A binder for this site has to cover greasy side chains while satisfying the polar groups scattered among them. The target, a DUF4936 domain-containing protein from Rhodocyclales, presents a helix beside a set of strands, where methionine, leucine and isoleucine mix with glutamates, histidines and exposed backbone.

The target sequence: MTSTPVLGLYIYYRLRADLDADIAHASVRAMQAALERATGIAGRLLQRADDASTWMEIYEGVTEHAAFMHALERETAAHQLADVLASGSVRHLECFMEKR

The starting nanobody: AVQLQASGGGFVQPGGSLRLSCAASGFIFSYFSMGWFRQAPGKEREFVSAISWLEGTTYYADSVKGRFTISRDNSKNTVYLQMNSLRAEDTATYYCAATFWADLGLRTKEYYQYWGQGTQVTVSS

A model of the two together, with the target as the first chain:
Amino acid sequence: MTSTPVLGLYIYYRLRADLDADIAHASVRAMQAALERATGIAGRLLQRADDASTWMEIYEGVTEHAAFMHALERETAAHQLADVLASGSVRHLECFMEKR
Amino acid sequence: AVQLQASGGGFVQPGGSLRLSCAASGFIFSYFSMGWFRQAPGKEREFVSAISWLEGTTYYADSVKGRFTISRDNSKNTVYLQMNSLRAEDTATYYCAATFWADLGLRTKEYYQYWGQGTQVTVSS
Repeated sequence: MTSTPVLGLYIYYRLRADLDADIAHASVRAMQAALERATGIAGRLLQRADDASTWMEIYEGVTEHAAFMHALERETAAHQLADVLASGSVRHLECFMEKR
Repeated sequence: AVQLQASGGGFVQPGGSLRLSCAASGFIFSYFSMGWFRQAPGKEREFVSAISWLEGTTYYADSVKGRFTISRDNSKNTVYLQMNSLRAEDTATYYCAATFWADLGLRTKEYYQYWGQGTQVTVSS
């Protein structure tokens, strides 16, 4: 019936300096693995080229918007990803649709 | 373009009521959680209330629980804040805001992507 737009979600934040980056990396990748099991959407994890403390998670090909967001928020909380953030940082979300 | 237009502010005596509205345009309203924040002169913008787009879960700052009620009408692309039992401490500019997050971070202004211009509420005896 109504075509559902395909979404890309781009989430960026700064890491706390007093946490081992390898620990934060493992936590984010564990969350992404759980999210992929729940949704079929494989995530990517990038580091800003000129700032090692700024990371970006990328999720593309998202068509089940409500189910994906529910799973993303559940797994983010379950893996305590708020705890890896620098003071004052949040998980900033940008959402894009396929441009036709 | 996303636009949020807040209205319904005014002058009211302590104990009075006001209903704020925030009309949204330029986006798929059902994809956004909506929040109300307020800012008094010389203070930081603070969380008041939010309503999730996913299940309609409502959130309130402790200072307004039991007095304020947030609601939304998706058919009118509008979020409302019913403010009862108003106090002098409620005097502020009230801003509506929108975010794609369903429930995550709704109490935190930095999680919101879009902001309205605000409407003034003044409570004085």

All structures and binding changes here are computed by a model that judges predicted interfaces, and none is measured. Numbering is sequential along each chain, with no antibody scheme.

At the start, binder Y31 in CDR1 and W53 and L54 in CDR2 lie against the target helix. In CDR3, W101 reaches between helix and strands, the backbone of residues 102 to 104 hydrogen-bonds to target E73, and binder F100, E110, Y111 and Q113 meet the strands and an adjoining loop. Each round edits the incumbent, the best design so far, and is compared with it.

## Round 1: W53V and W101V

Swapping two tryptophans for valine, W53V and W101V, gives a large predicted loss. Binder W53 covers target A66 and M69, while W101 touches target I11, M69, L72, E73, R91 and L93 and hydrogen-bonds to the R91 backbone. The variant cannot be placed reliably. Valine probably leaves too much uncovered, though the two edits cannot be separated.

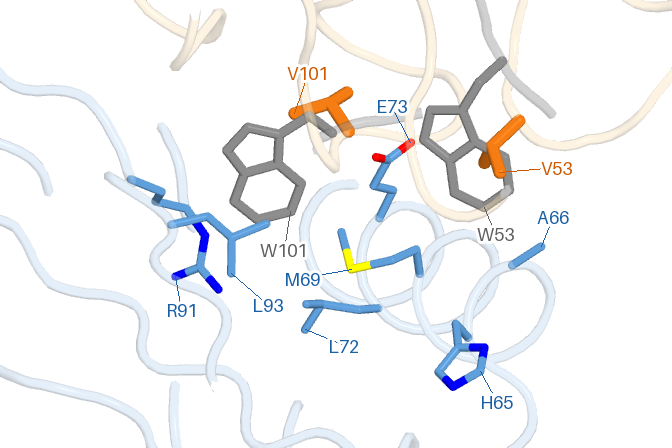
W53V and W101V, with old side chains gray, new ones orange, and target residues including A66, M69, E73 and L93 blue. Throughout, dashed lines are the polar contacts of just the one model drawn; the description keeps to bonds found in a majority of the models.

## Round 2: W53V and L54I

W53V with L54I is predicted to be very harmful. The original pair lies across target A66, M69 and H70, and the variant has no dependable binding geometry. Both rounds so far share W53V, which hints that the helix favors a broad ring here.

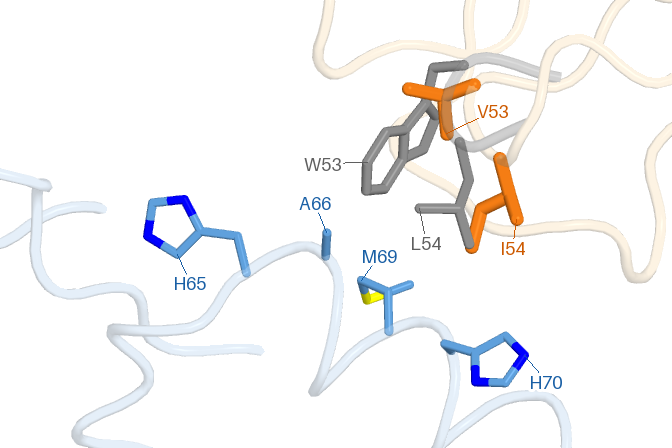
W53V and L54I, laid onto the earlier design's pose, beside target H65, A66, M69 and H70.

## Round 3: E110Y

E110Y brings a predicted loss. Binder E110 rests against target V90, but the tyrosine variant's placement is uncertain. The ring may be too bulky, although no contacts confirm that.

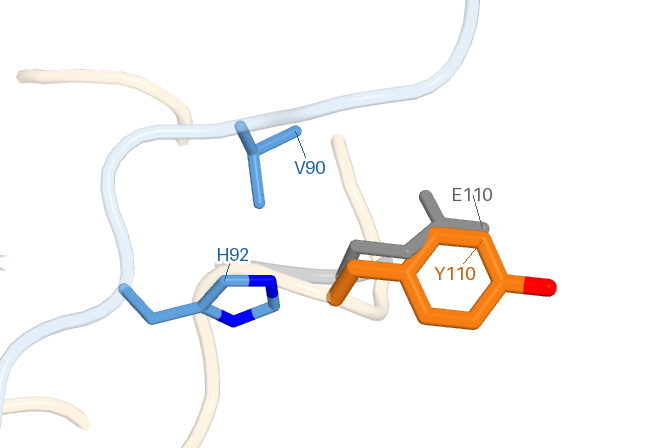
E110Y near target V90 and H92.

## Round 4: D103N and E110H

D103N with E110H is predicted to be harmless but no better, so neither is kept. Asparagine removes a negative charge near target E73 and retains the backbone hydrogen bond, while histidine still touches target V90. Binder F100 also picks up target L9 and M69. The contacts do not explain why easing the repulsion yields no net benefit.

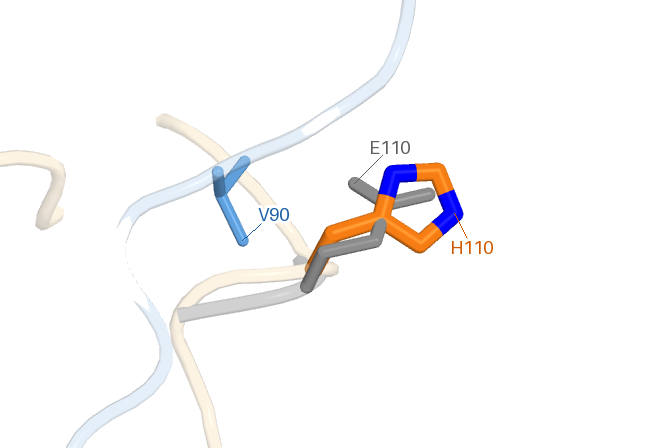
E110H beside target V90.

## Round 5: D103S and Y111Q

Combining D103S and Y111Q produces a large predicted loss. In the incumbent, D103 bonds through its backbone to target E73, and Y111 lies on target V90 and R91, bonding to the latter's backbone. With no trustworthy structure for the variant, either edit could be responsible.

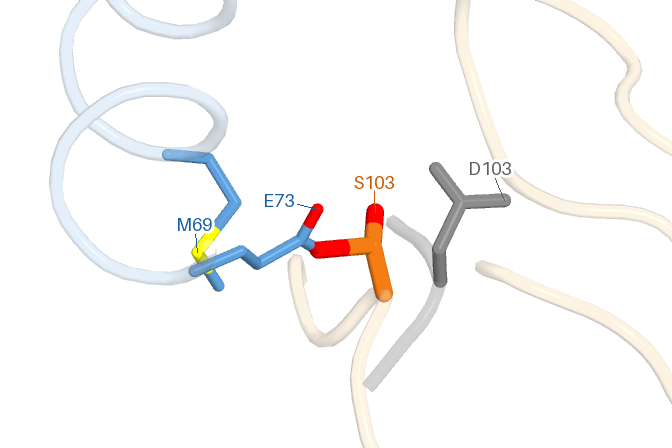
D103S near target M69 and E73.

## Round 6: A102G

A102G is predicted to be helpful, and the variant becomes the incumbent. The backbone hydrogen bond to target E73 survives, while binder L54, E55 and F100 gain contacts with target M69, H70 and L9, respectively. Glycine lacks a methyl group and allows more backbone angles, which may let the loops settle closer.

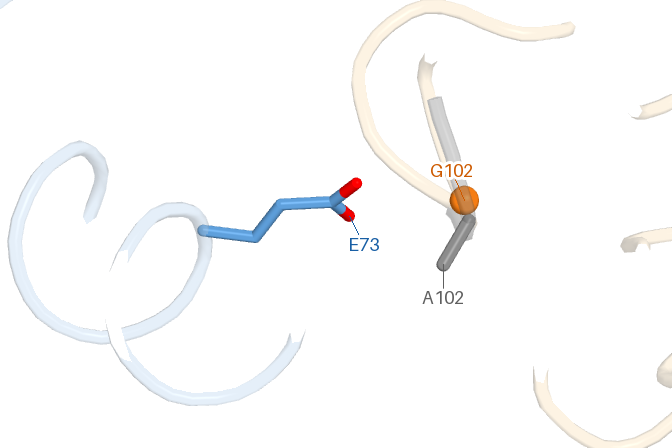
A102G beside target E73.

## Round 7: L54T and Q113N

L54T and Q113N together give a predicted gain, and both are carried forward. Threonine keeps target A66 and M69 but lets go of H70 in this model, and binder F100 loses target L9. The shorter amide at 113 retains its bond to the target L93 backbone and adds one to E94. That bond plausibly helps, but neither edit is tested alone.

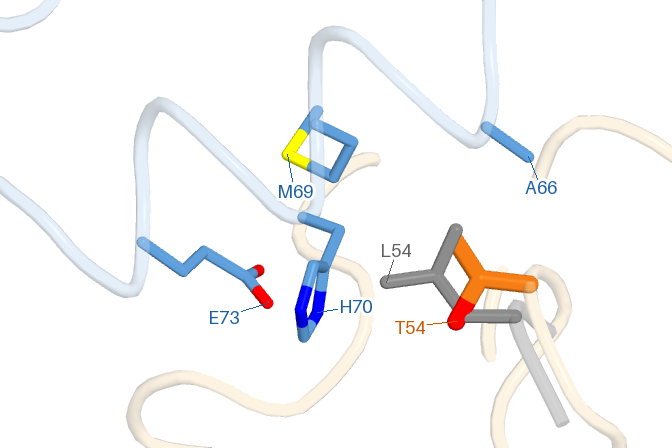
L54T among target A66, M69, H70 and E73.

## Round 8: W101Y and Y111M

W101Y with Y111M is predicted to be strongly harmful. Binder W101 spans helix and strands, and Y111 covers target V90 and R91, now without its backbone bond. No convincing arrangement emerges for the variant. A smaller ring at 101 may fail to bridge the gap, though methionine could contribute too.

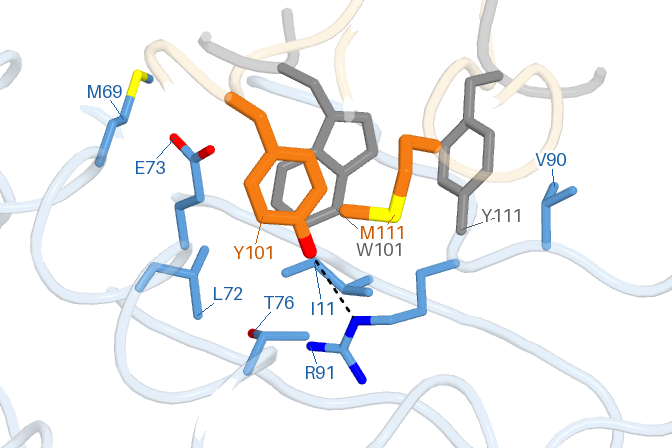
W101Y and Y111M with target residues including I11, M69, V90 and R91.

## Round 9: Y31L and Y114F

Y31L and Y114F leave predicted binding about the same, and the incumbent stays. Leucine gives up tyrosine's hydrogen bond to target H65 but still leans on that residue, suggesting the bond is dispensable. Binder position 114 makes no lasting target contact with either ring.

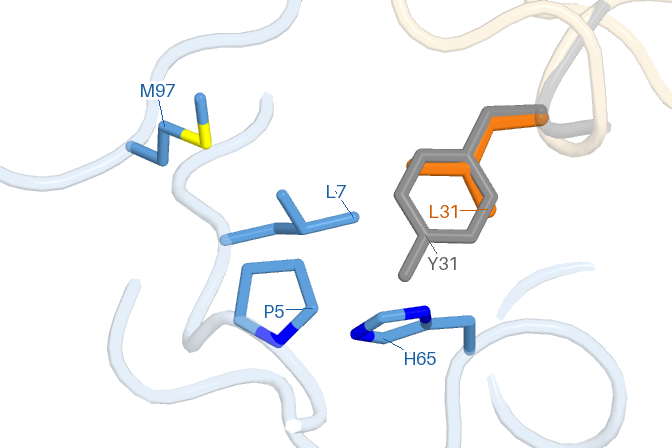
Y31L near target P5, L7, H65 and M97.

## Round 10: Y31L and F100A

Pairing Y31L with F100A yields a predicted gain, and both edits join the incumbent. Binder L31 touches target L7 as well as H65, while alanine keeps target L93 and withdraws from C95. Since Y31L was neutral in its previous pairing, relief of crowding at 100 is a reasonable guess, though the edits may cooperate.

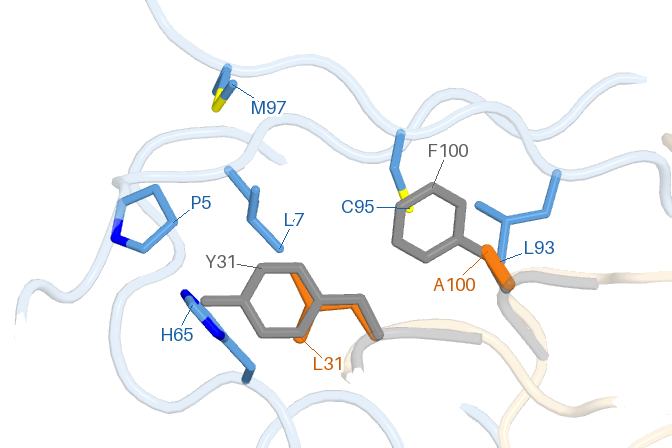
F100A and Y31L with target residues including L7, H65, L93 and C95.

## Round 11: G102F and Y111H

G102F plus Y111H causes a large predicted loss. Binder G102 sits close enough to bond to target E73, so a phenyl ring may not fit. Histidine also offers target V90 and R91 a smaller, more polar face than tyrosine. Both ideas are tentative because the complex cannot be modelled with confidence.

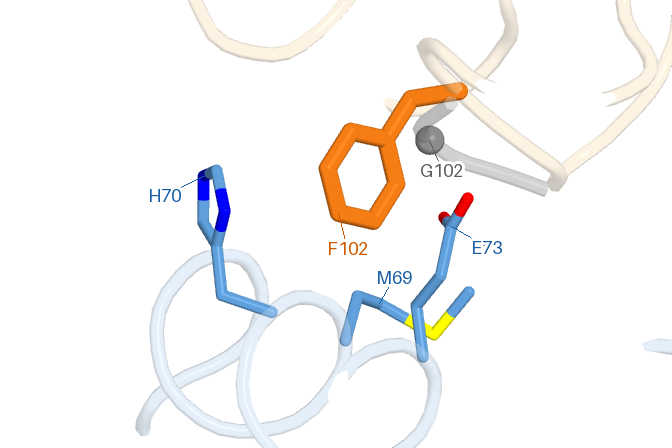
G102F near target M69, H70 and E73.

## Round 12: A100V and L104Y

A100V with L104Y is predicted to be harmful. Valine adds target C95 to the L93 contact, and tyrosine adds target T76 while keeping the packing and backbone bond with E73. Touching more of the target is evidently not enough, and the extra bulk at either position may strain the loop.

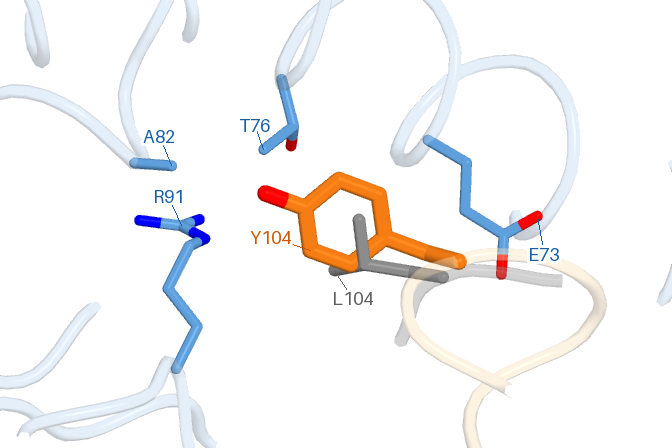
L104Y among target E73, T76, A82 and R91.

## Round 13: W101F and G102A

For W101F with G102A, the predicted loss is large. Phenylalanine keeps target E73, R91 and L93 but misses I11, M69 and L72, and it has no ring NH to bond to the R91 backbone. Binder A102 keeps its bond to target E73 and touches M69. Binder T54 loses that methionine and replaces E55 as hydrogen-bond partner to target H70. The smaller ring probably costs much, but the helpful glycine is also gone.

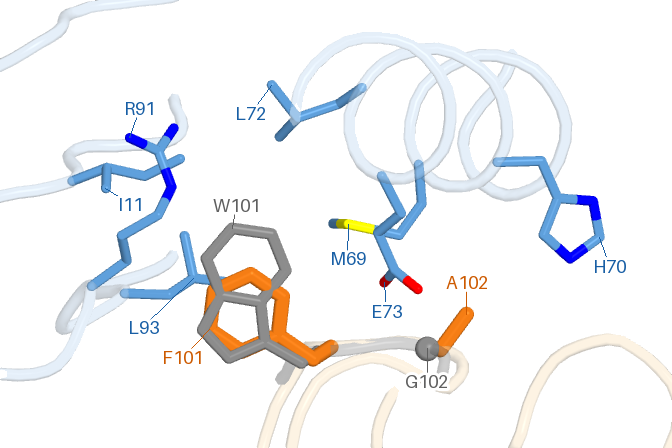
W101F and G102A with target residues including I11, M69, L72, E73 and R91.

## Round 14: T54L and D103S

T54L and D103S are predicted to be very harmful together. In the current incumbent, T54 touches target A66, M69 and H70, and the D103 backbone bonds to target E73. The variant finds no reliable fit. Both pairs containing D103S fare badly, so serine may unsettle the loop, though it is not isolated.

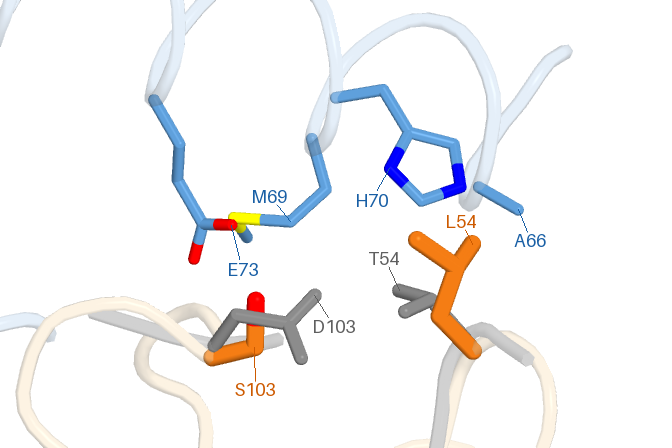
T54L and D103S, laid onto the earlier design's pose, beside target A66, M69, H70 and E73.

## Round 15: A100M

On its own, A100M gives a predicted loss. Methionine keeps target L93 and reaches C95, as phenylalanine and valine do. This single edit strengthens the inference that a small side chain seats the loop better.

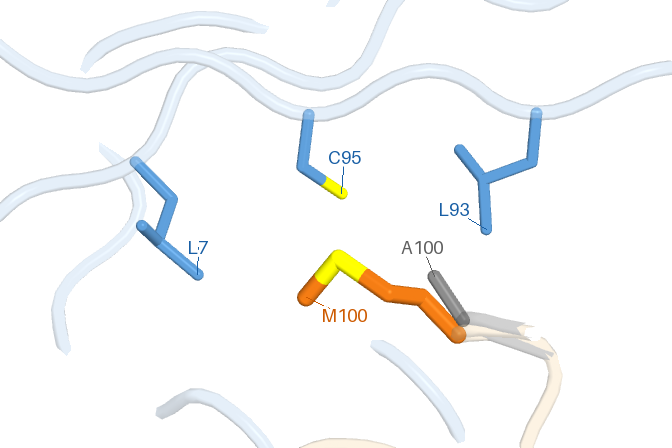
A100M near target L7, L93 and C95.

## Round 16: Y111Q

Y111Q is predicted to be harmless, with no advantage that would displace the incumbent. Glutamine holds on to target V90 and loses R91. A ring therefore seems optional in this background, which casts more suspicion on D103S in round 5.

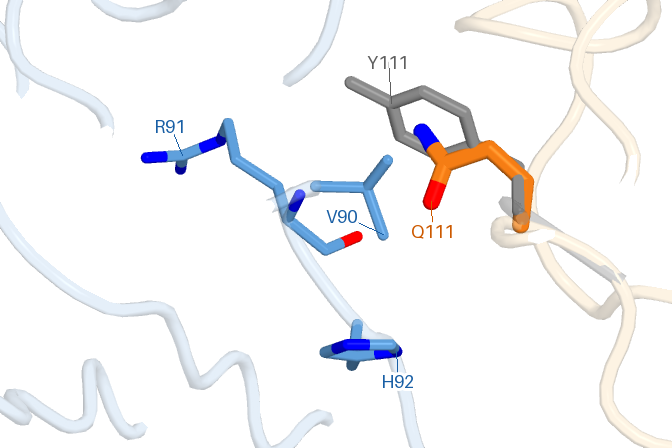
Y111Q beside target V90, R91 and H92.

## Round 17: Y111W

Y111W leads to a large predicted loss. Tryptophan touches target V90 and R91 just as tyrosine does, but binder E110 loses V90. The wider ring may displace its neighbor, although so small a contact change hardly explains the size of the drop.

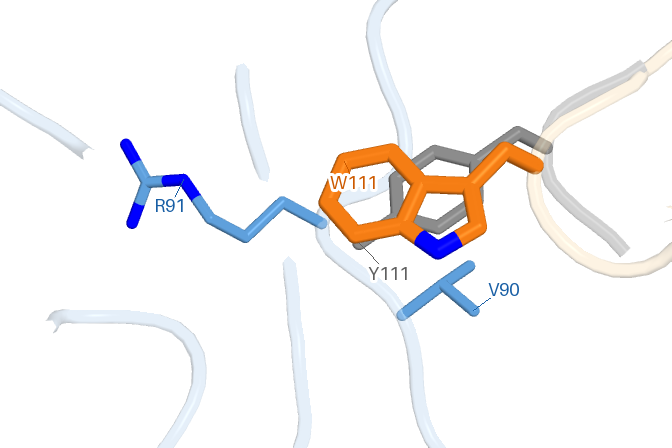
Y111W beside target V90 and R91.

## Round 18: W101L

W101L alone is predicted to be severely harmful. The variant has no well-defined position on the target. Leucine is hydrophobic, but it probably cannot match tryptophan's reach from target M69 and L72 to I11 and L93, and its side chain cannot bond to the R91 backbone.

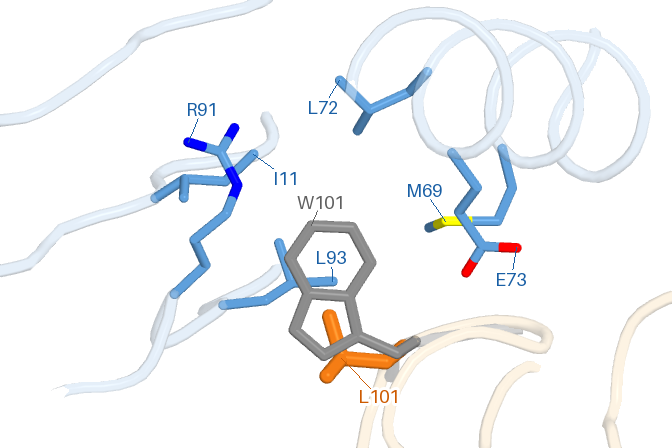
W101L, laid onto the earlier design's pose, among target I11, M69, L72, E73, R91 and L93.

## Round 19: T54L and A100M

T54L with A100M comes out as a predicted loss. Leucine covers target A66, M69 and H70 as threonine does, methionine again adds target C95, and binder E55 loses its hydrogen bond to target H70. A100M is already unfavorable alone, so leucine's share is unclear.

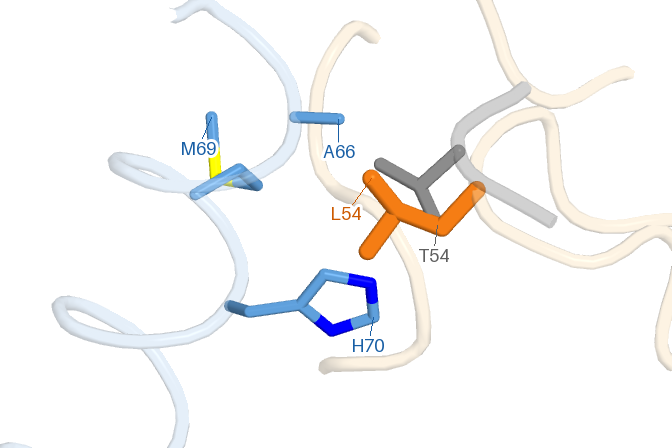
T54L beside target A66, M69 and H70.

## What the target wants

The best design is the incumbent from round 10, carrying Y31L, L54T, F100A, A102G and Q113N. It shows a large predicted gain over the start, with a confidently modelled interface.

Its sequence: AVQLQASGGGFVQPGGSLRLSCAASGFIFSLFSMGWFRQAPGKEREFVSAISWTEGTTYYADSVKGRFTISRDNSKNTVYLQMNSLRAEDTATYYCAATAWGDLGLRTKEYYNYWGQGTQVTVSS

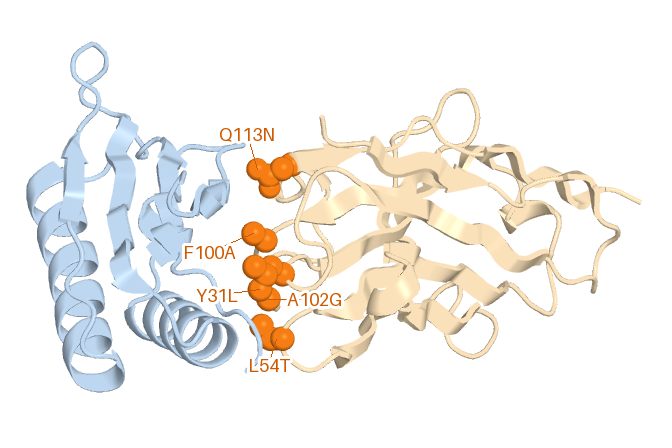
The whole final complex, with the target pale blue, the binder pale orange and side chains that differ from the start as orange spheres.

Above all, the predictions favor tryptophan at binder position 101, bridging helix and strands and bonding to the target R91 backbone. Every variant lacking it fares far worse. They favor small neighbors, alanine at 100 and glycine at 102, with the backbone of 102 to 104 holding target E73. Binder D103 is tolerated there despite its charge.

Along the helix, the favored design keeps the broad ring of W53 over target H65, A66 and M69, with a compact T54 alongside and a polar E55 bonding to target H70. Hydrophobic binder L31 covers target L7 and H65, and binder I28 meets target M97. At the strands, the short amide of N113 bonds to target E94 and the L93 backbone, while binder E110 and either tyrosine or glutamine at 111 cover target V90.

The predictions argue against shrinking 101, enlarging 100, or placing tyrosine at 110 or tryptophan at 111. Valine at 53, phenylalanine at 102 and serine at 103 also look risky, though that evidence comes only from paired edits.